# Designing a minibinder for a Bacillaceae flagellar protein

Target, a Bacillaceae flagellar protein: MAELANCEQCGNVFVRTIRDICESCYKEEEKMFEKVYTFIRKKQNRSASLHEVHEATGVPEKVIIRFIKEGRLRTAQFPNLVYSCQSCGAPISSGNLCKNCVETIKNDLEIAEKEAERQEVRQATYFKNQMNDY

Starting binder: SRIRRKARRIIRARRYLLRKFRDPDIKRLLRKFIRALKEGLRRGAGEAEFNKIFREIKRIARSKYLMDILNFLFN

The predicted pose of the binder on its target:
């Protein structure tokens, strides 16, 4: 469904259909992808690190990371394209979190939910005791 | 209801979640989601409106490849 939105890249108003960025920003990112892919698909560059690709192409590391997350730069083909886990900084080659941090956050949220539930029960009991004039 | 309880749980965890992630664009997006949920609760939005809010949040998260971060909040 088409609707007016602000481009998440440049802020300009555009008609949103399937992307959250306008046509101009999309075309610029496709140009950046072409620069990265043309560089790294060459045999001598296949083992380049994220930083080395950035230095050679001028494409920001954040944009290169997005291409990896999108599956357009496959880590099986480009073994040194790694970036940092959002939570702990450990090297990862897909997604946003390492496996350990996914489990840690999941457990922390479960604990917090159980504690909040206990507080609600305690609060209900406290009000009941204050209102014991049956 | 169940969907309003989920919204309250997400809002309750907001500081923990914002601390856990380093990317300021992810933090900004989380703040935006939390603001939408808070506004829905403040207005007394019904289940249909909250379902719409969660669908839009999920659509955005999927389009930005953030489902591994956000999926456990919505399931």
């Amino acid at each position: 469904m088409a609707e007016l939105a602000n481009c998440e890249q440049c802020g300009n108003v555009f008609v949103r259909t399937i992307r959250d960025i306008c046509e101009s920003c999309y075309k610029e990112e496709e140009k950046m992808f072409e620069k990265v892919y043309t560089f790294i698909r060459k045999k001598q560059n296949r083992s380049a690190s994220l930083h080395e690709v950035h230095e050679a192409t001028g494409v920001p590391e954040k944009v290169i990371i997005r291409f990896i997350k999108e599956g357009r730069l496959r880590t099986a083909q480009f073994p040194n394209l790694v970036y940092s886990c959002q939570s702990c900084g450990a090297p990862i080659s897909s997604g946003n979190l390492c496996k350990n941090c996914v489990e840690t956050i999941k457990n922390d949220l479960e604990i917090a939910e159980k504690e909040a539930e206990r507080q609600e029960v305690r609060q209900a009991t406290y009000f009941k005791n204050q209102m014991n004039d049956y | 209801s169940r969907i309003r309880r989920k919204a309250r749980r997400i809002i309750r965890a907001r500081r923990y979640l914002l601390r856990k992630f380093r990317d300021p664009d992810i933090k900004r997006l989380l703040r935006k989601f939390i603001r939408a949920l808070k506004e829905g609760l403040r207005r007394g939005a019904g289940e249909a409106e909250f379902n719409k809010i969660f669908r839009e949040i999920k659509r955005i998260a999927r389009s930005k490849y953030l489902m591994d971060i956000l999926n456990f909040l919505f399931n």

All structures here are computed, and every verdict on binding comes from a predicted interface score, not a measurement.

## R22K and D68E

The binder's Arg22 hydrogen-bonds to target Gln86 through the backbone, while its Asp68 touches target Gly95 and hydrogen-bonds to Asn96. What happens when both are swapped with their charges kept?

The mutant ranks far worse, and the starting design remains the running best. No reliable pose emerges, so neither swap can be singled out.

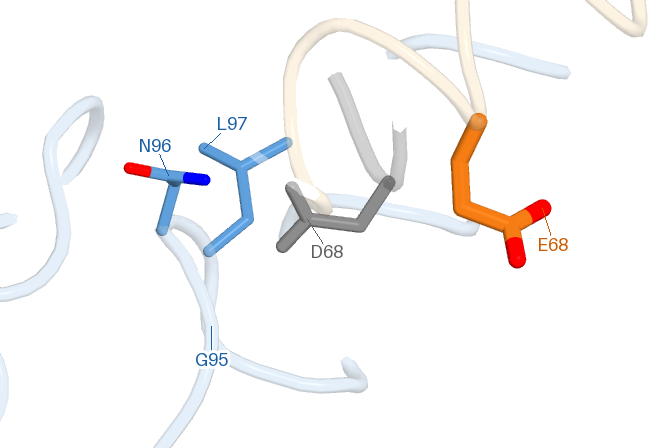
D68E laid onto the earlier design's pose near target Gly95, Asn96 and Leu97, with the old side chain gray, the new one orange and target residues blue. Throughout, dashed lines are the polar contacts of just the one model drawn; the discussion ignores those that don't recur across predictions.

## D68E

Asp68 bonds to both the side chain and backbone of target Asn96. What does lengthening it by one carbon do on its own?

This is predicted to diminish binding sharply. Glu68 only grazes target Val102, and the binder's links to target Glu8 and Asp20 also disappear. Aspartate's shorter reach probably suits the Asn96 loop.

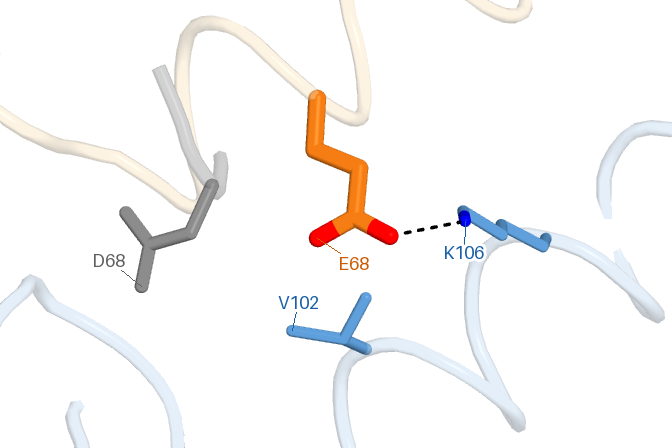
D68E near target Val102 and Lys106, with the old binder laid onto the new pose.

## Y16W and R22Q

The binder's Tyr16 lies against target Asp108 and Leu109 and hydrogen-bonds to Asp108, while Arg22 holds Gln86. How do a larger ring and a neutral amide fare?

They are far inferior by the score. The model finds no trustworthy pose. Tryptophan's bulk and missing hydroxyl may matter, but so may the loss of arginine.

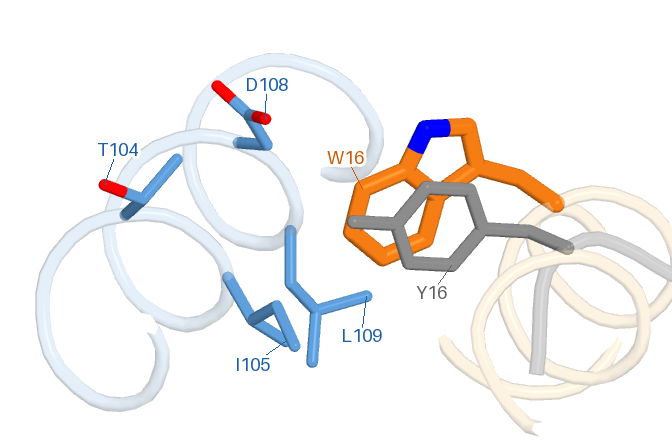
Y16W beside target Ile105, Asp108 and Leu109.

## R9Y and R22N

The binder's Arg9 forms a salt bridge with target Glu113, and Arg22 bonds to Gln86. What follows from removing both charges?

The mutant is predicted to bind more weakly. Tyr9 touches target Leu109, Ala112 and Glu113 and bonds to the Leu109 backbone, while Asn22 still bonds to Gln86. The salt bridge goes, as does the bond from binder Ser63 to target Asp20, but the cost cannot be assigned to one swap.

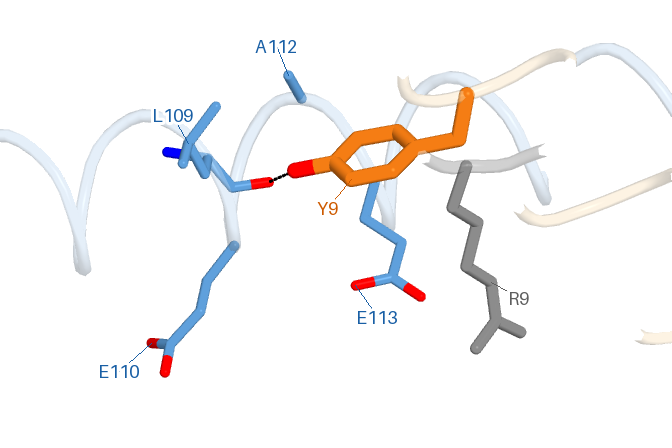
R9Y beside target Leu109, Ala112 and Glu113.

## R9K and R14L

Arg9 pairs with target Glu113, whereas the binder's Arg14 has no steady contact. What do lysine and leucine bring?

The pair is predicted to boost binding, and this mutant becomes the running best. Lys9 rests on Glu113, whose salt bridge passes to binder Arg12, and Leu14 stays off the target. Binder Ala13 gains contact with target Leu109 and Phe21 with Gln86, though a few other contacts lapse. The first helix may sit better, through either swap or both.

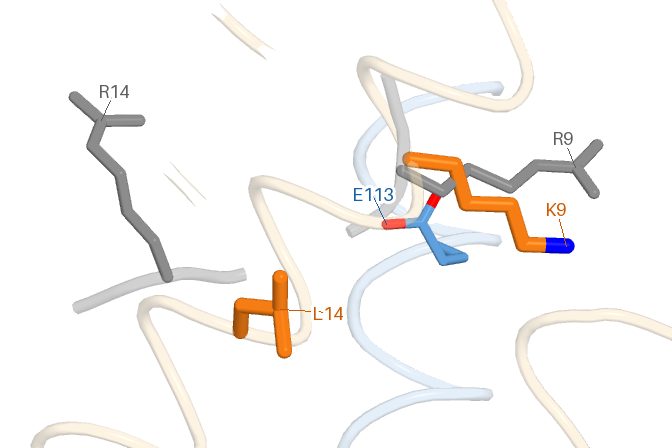
R9K and R14L, with target Glu113.

## F21H and R22N

The binder's Phe21 nestles against target Gln86 and Leu97, and neighboring Arg22 bonds to Gln86. How does this loop take two polar replacements?

Predicted binding drops steeply. His21 touches the same residues and Asn22 bonds to the Gln86 backbone, although binder Lys64 loses a backbone bond to target Asn96. Histidine may be too polar for Leu97, but the swap at 22 could also be responsible.

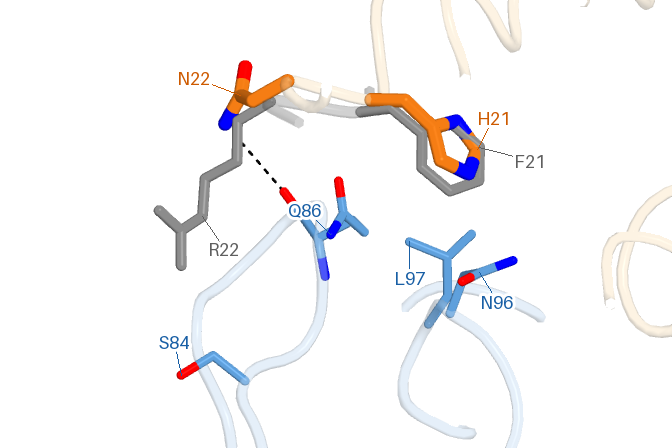
F21H and R22N near target Gln86, Asn96 and Leu97.

## L70E

Leu70, in the binder's fourth helix, has no steady target contact. Does an acid there make a difference?

The mutant is predicted to bind more tightly and takes over as the running best, carrying R9K, R14L and L70E. Glu70 also stays off the target, but nearby Asp68 regains its hydrogen bonds to target Asn96, while binder Ile69 leaves Leu97 and Val102 and Lys64 loses its Asn96 bond. The effect seems indirect, perhaps a shift of this helix.

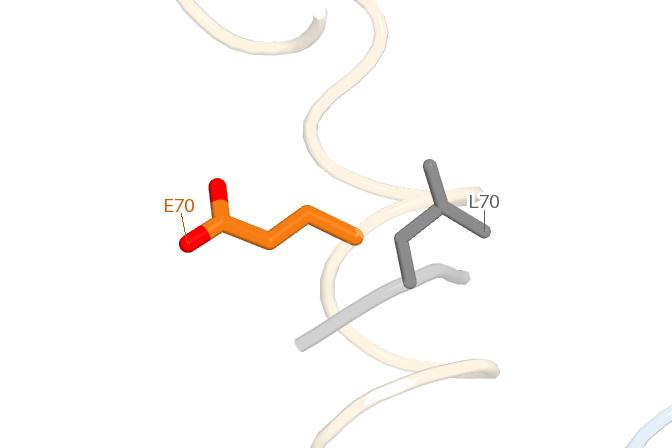
L70E, with no target residue close enough to draw.

## Y16F and L66F

The binder's Tyr16 covers target Ile105, Asp108 and Leu109 and bonds to Asp108, while Leu66 brushes Asn96. What comes of phenylalanine at both?

It ranks much worse. Phe16 keeps touching Asp108 and Leu109 but has no hydroxyl for the bond. Phe66 presses on Asn96, and binder Asp68 loses its bond to that residue's backbone. The missing hydroxyl and crowding at Asn96 are both plausible causes.

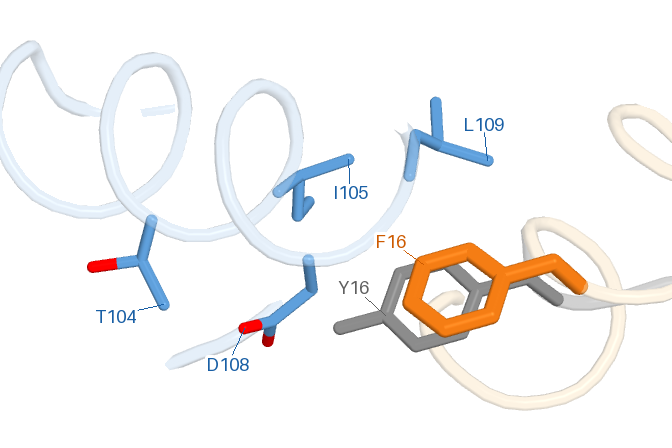
Y16F beside target Ile105, Asp108 and Leu109.

## R8Y and Y65F

The binder's Arg8 skims target Glu120. Its Tyr65 lies on target Lys69 and Glu70 and has a backbone bond to Asn96. What do these aromatic swaps do?

The ranking hardly moves, so the running best stands. Tyr8 has no steady contact, and Phe65 keeps all of tyrosine's, suggesting this hydroxyl is dispensable.

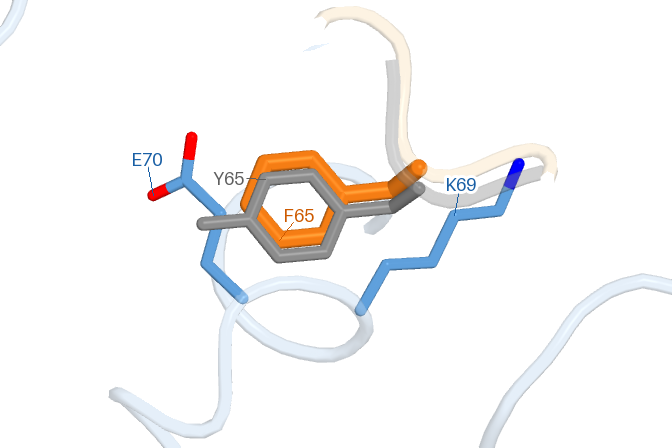
Y65F beside target Lys69 and Glu70.

## R8F and Y65K

Arg8 lightly touches target Glu120, and Tyr65 meets Lys69, Glu70 and Asn96. What if position 8 gains a ring and 65 loses one?

Predicted binding is about the same. Phe8 makes no lasting contact, while Lys65 preserves those of tyrosine. A long side chain apparently suffices, and the backbone bond needs no ring.

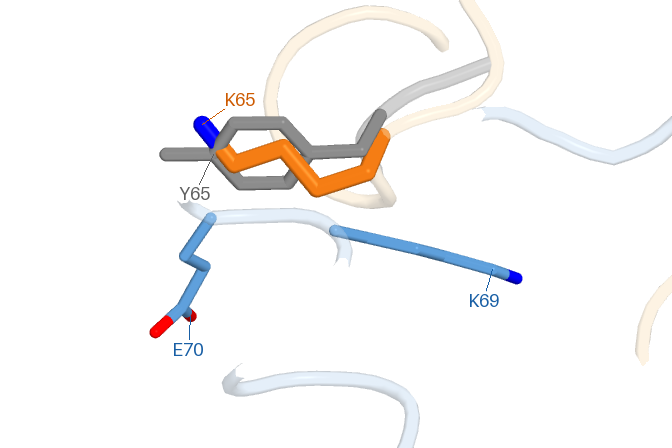
Y65K beside target Lys69 and Glu70.

## R4T and K64E

The binder's Arg4 has no steady contact, but Lys64 forms a salt bridge with target Glu8. What happens when threonine replaces the first and the second reverses its charge?

The mutant is level by the score. Neither new residue engages the target, so the bridge probably contributes little.

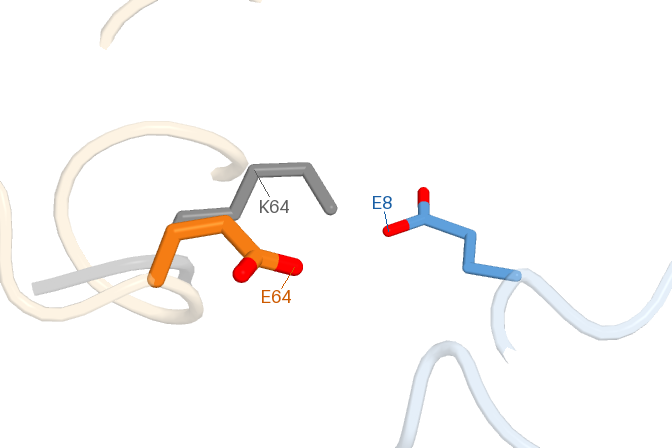
K64E near target Glu8.

## K52R

Lys52, in the binder's third helix, has no steady target contact. Does arginine change anything?

The rank is essentially unchanged. Arg52 keeps the charge and likewise stays clear of the target.

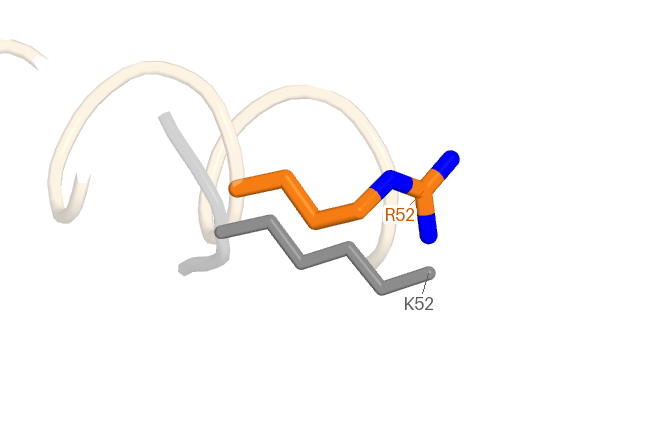
K52R, with no target residue near enough to draw.

## R59F

The binder's Arg59 pairs with target Asp20 but sits close to the like-charged target Arg16. How does an uncharged ring fare?

It makes little difference to predicted binding. Phe59 has no steady contact, and losing an attraction together with a repulsion may roughly cancel.

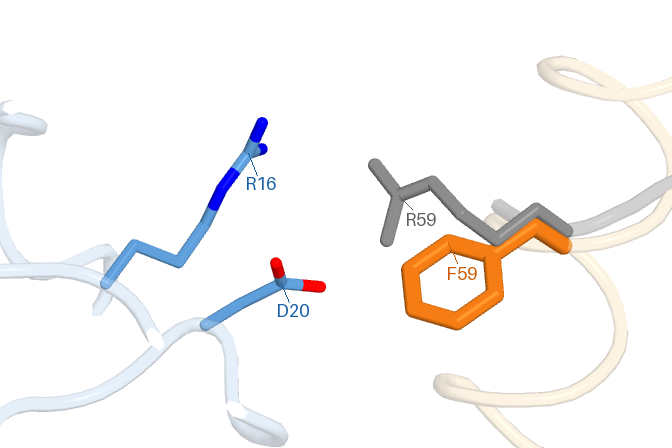
R59F near target Arg16 and Asp20.

## R5Y and R8Q

The binder's Arg5 and Arg8 both graze target Glu120. What does neutralizing them do?

The mutant ranks about the same. Tyr5 brushes target Glu113, Glu117 and Glu120, and Gln8 makes no steady contact. Binder Asp23 gains a salt bridge to target Lys62 as Arg12 leaves Ala116. This end of the helix appears peripheral.

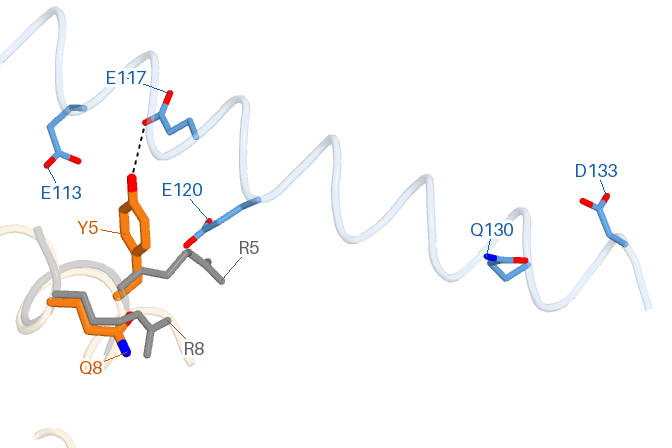
R5Y and R8Q near target Glu113, Glu117 and Glu120.

## L17F and D68W

The binder's Leu17 rests on target Ile105, and Asp68 bonds to Asn96. What do two large aromatic side chains achieve?

The result is greatly inferior by the score. Phe17 reaches Ile105 and Leu109, and Trp68 touches Asn96 and Leu97 without aspartate's hydrogen bonds. Binder Phe72 also loses Leu97. Given D68E, position 68 is the likelier cause, though L17F is untested alone.

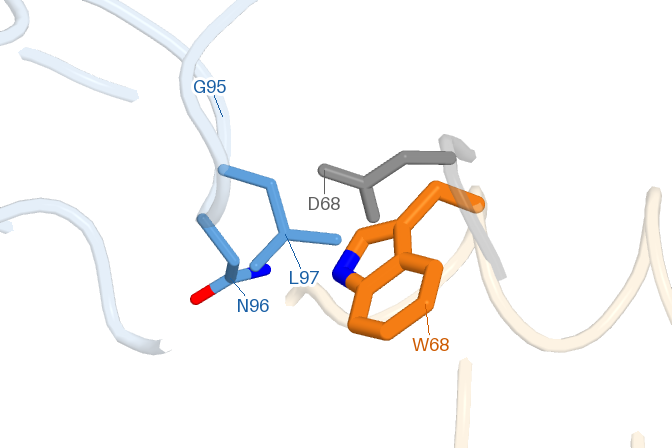
D68W beside target Gly95, Asn96 and Leu97.

## F21V and K64I

The binder's Phe21 contacts target Gln86 and Leu97, and Lys64 pairs with Glu8. How do branched hydrophobic residues compare?

They are predicted to diminish binding greatly. Val21 reaches only Gln86, Ile64 has no steady contact, and binder Lys20 leaves target Ile105. Since the Glu8 bridge seemed expendable earlier, the lost ring probably matters more.

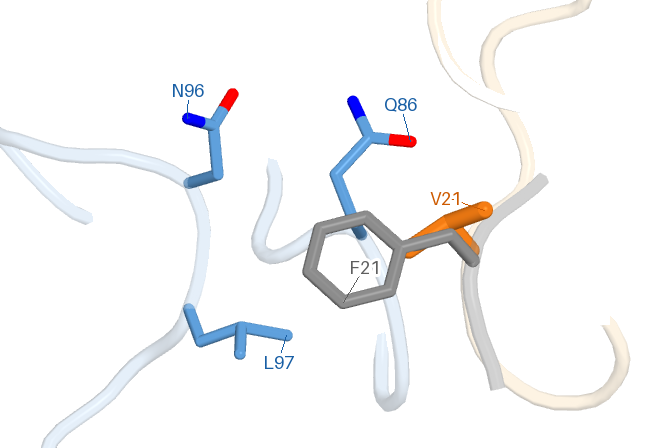
F21V near target Gln86, Asn96 and Leu97.

## R5L

The binder's Arg5 makes glancing contact with target Glu120. What does leucine do there?

Predicted binding holds steady. Leu5 grazes the same residue, and binder Asp23 gains a bridge to target Lys62 with no evident benefit. The charge at 5 seems unnecessary.

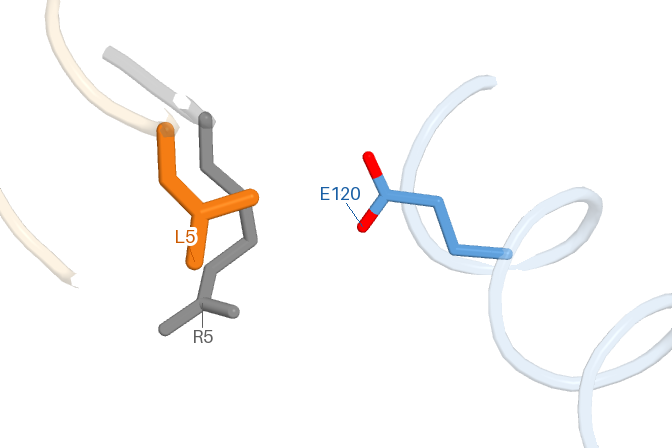
R5L near target Glu120.

## A13E and K64G

The binder's Ala13 touches target Leu109, and Lys64 pairs with Glu8. What follows from enlarging one and stripping the other's side chain?

The two designs are comparable by the score. Glu13 still meets Leu109, perhaps through its nonpolar stem, while the Glu8 bridge goes and binder Leu17 leaves target Ile105. Both swapped positions appear tolerant.

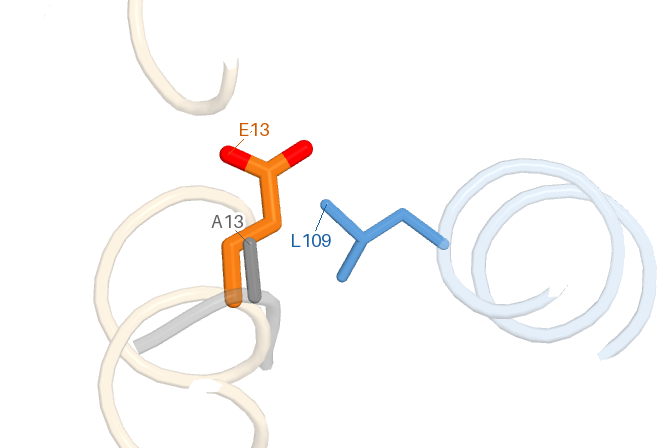
A13E beside target Leu109.

## R8A

The binder's Arg8 just reaches target Glu120. What does trimming it to alanine do?

The ranking stays much as it was. Ala8 has no steady contact, consistent with the other replacements at this marginal position.

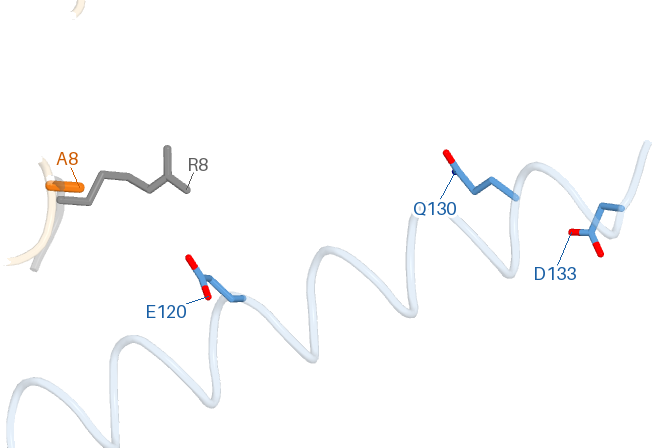
R8A near target Glu120, Gln130 and Asp133.

## What this target wants from a binder

The best design overall carries R9K, R14L and L70E, ranks far better than the start and has a confidently predicted interface.

Its sequence: SRIRRKARKIIRALRYLLRKFRDPDIKRLLRKFIRALKEGLRRGAGEAEFNKIFREIKRIARSKYLMDIENFLFN

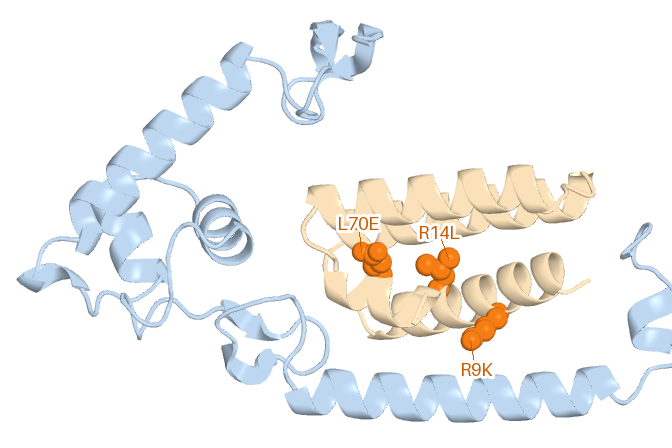
The whole final complex, with the target pale blue, the binder pale orange and side chains that differ from the start as orange spheres.

The predictions favor aspartate at binder position 68, hydrogen-bonded to target Asn96. They also favor keeping Tyr16 against target Ile105, Asp108 and Leu109, Phe21 against Gln86 and Leu97, and Arg22 at Gln86, although these three were only ever changed alongside other swaps. Binder Phe72, never varied, lies across the target's hydrophobic Leu97, Val102, Ile105 and Leu109.

Lys9 near target Glu113 is favored together with Leu14, as is Glu70 away from the interface. Binder positions 4, 5, 8, 13, 52, 59, 64 and 65 tolerate at least some swaps, and the salt bridges to target Glu8 and Asp20 seem optional.

The changes to avoid, by these predictions, are a longer or bulkier residue at 68 and, less certainly, a ring without a hydroxyl at 16 or a smaller or more polar side chain at 21.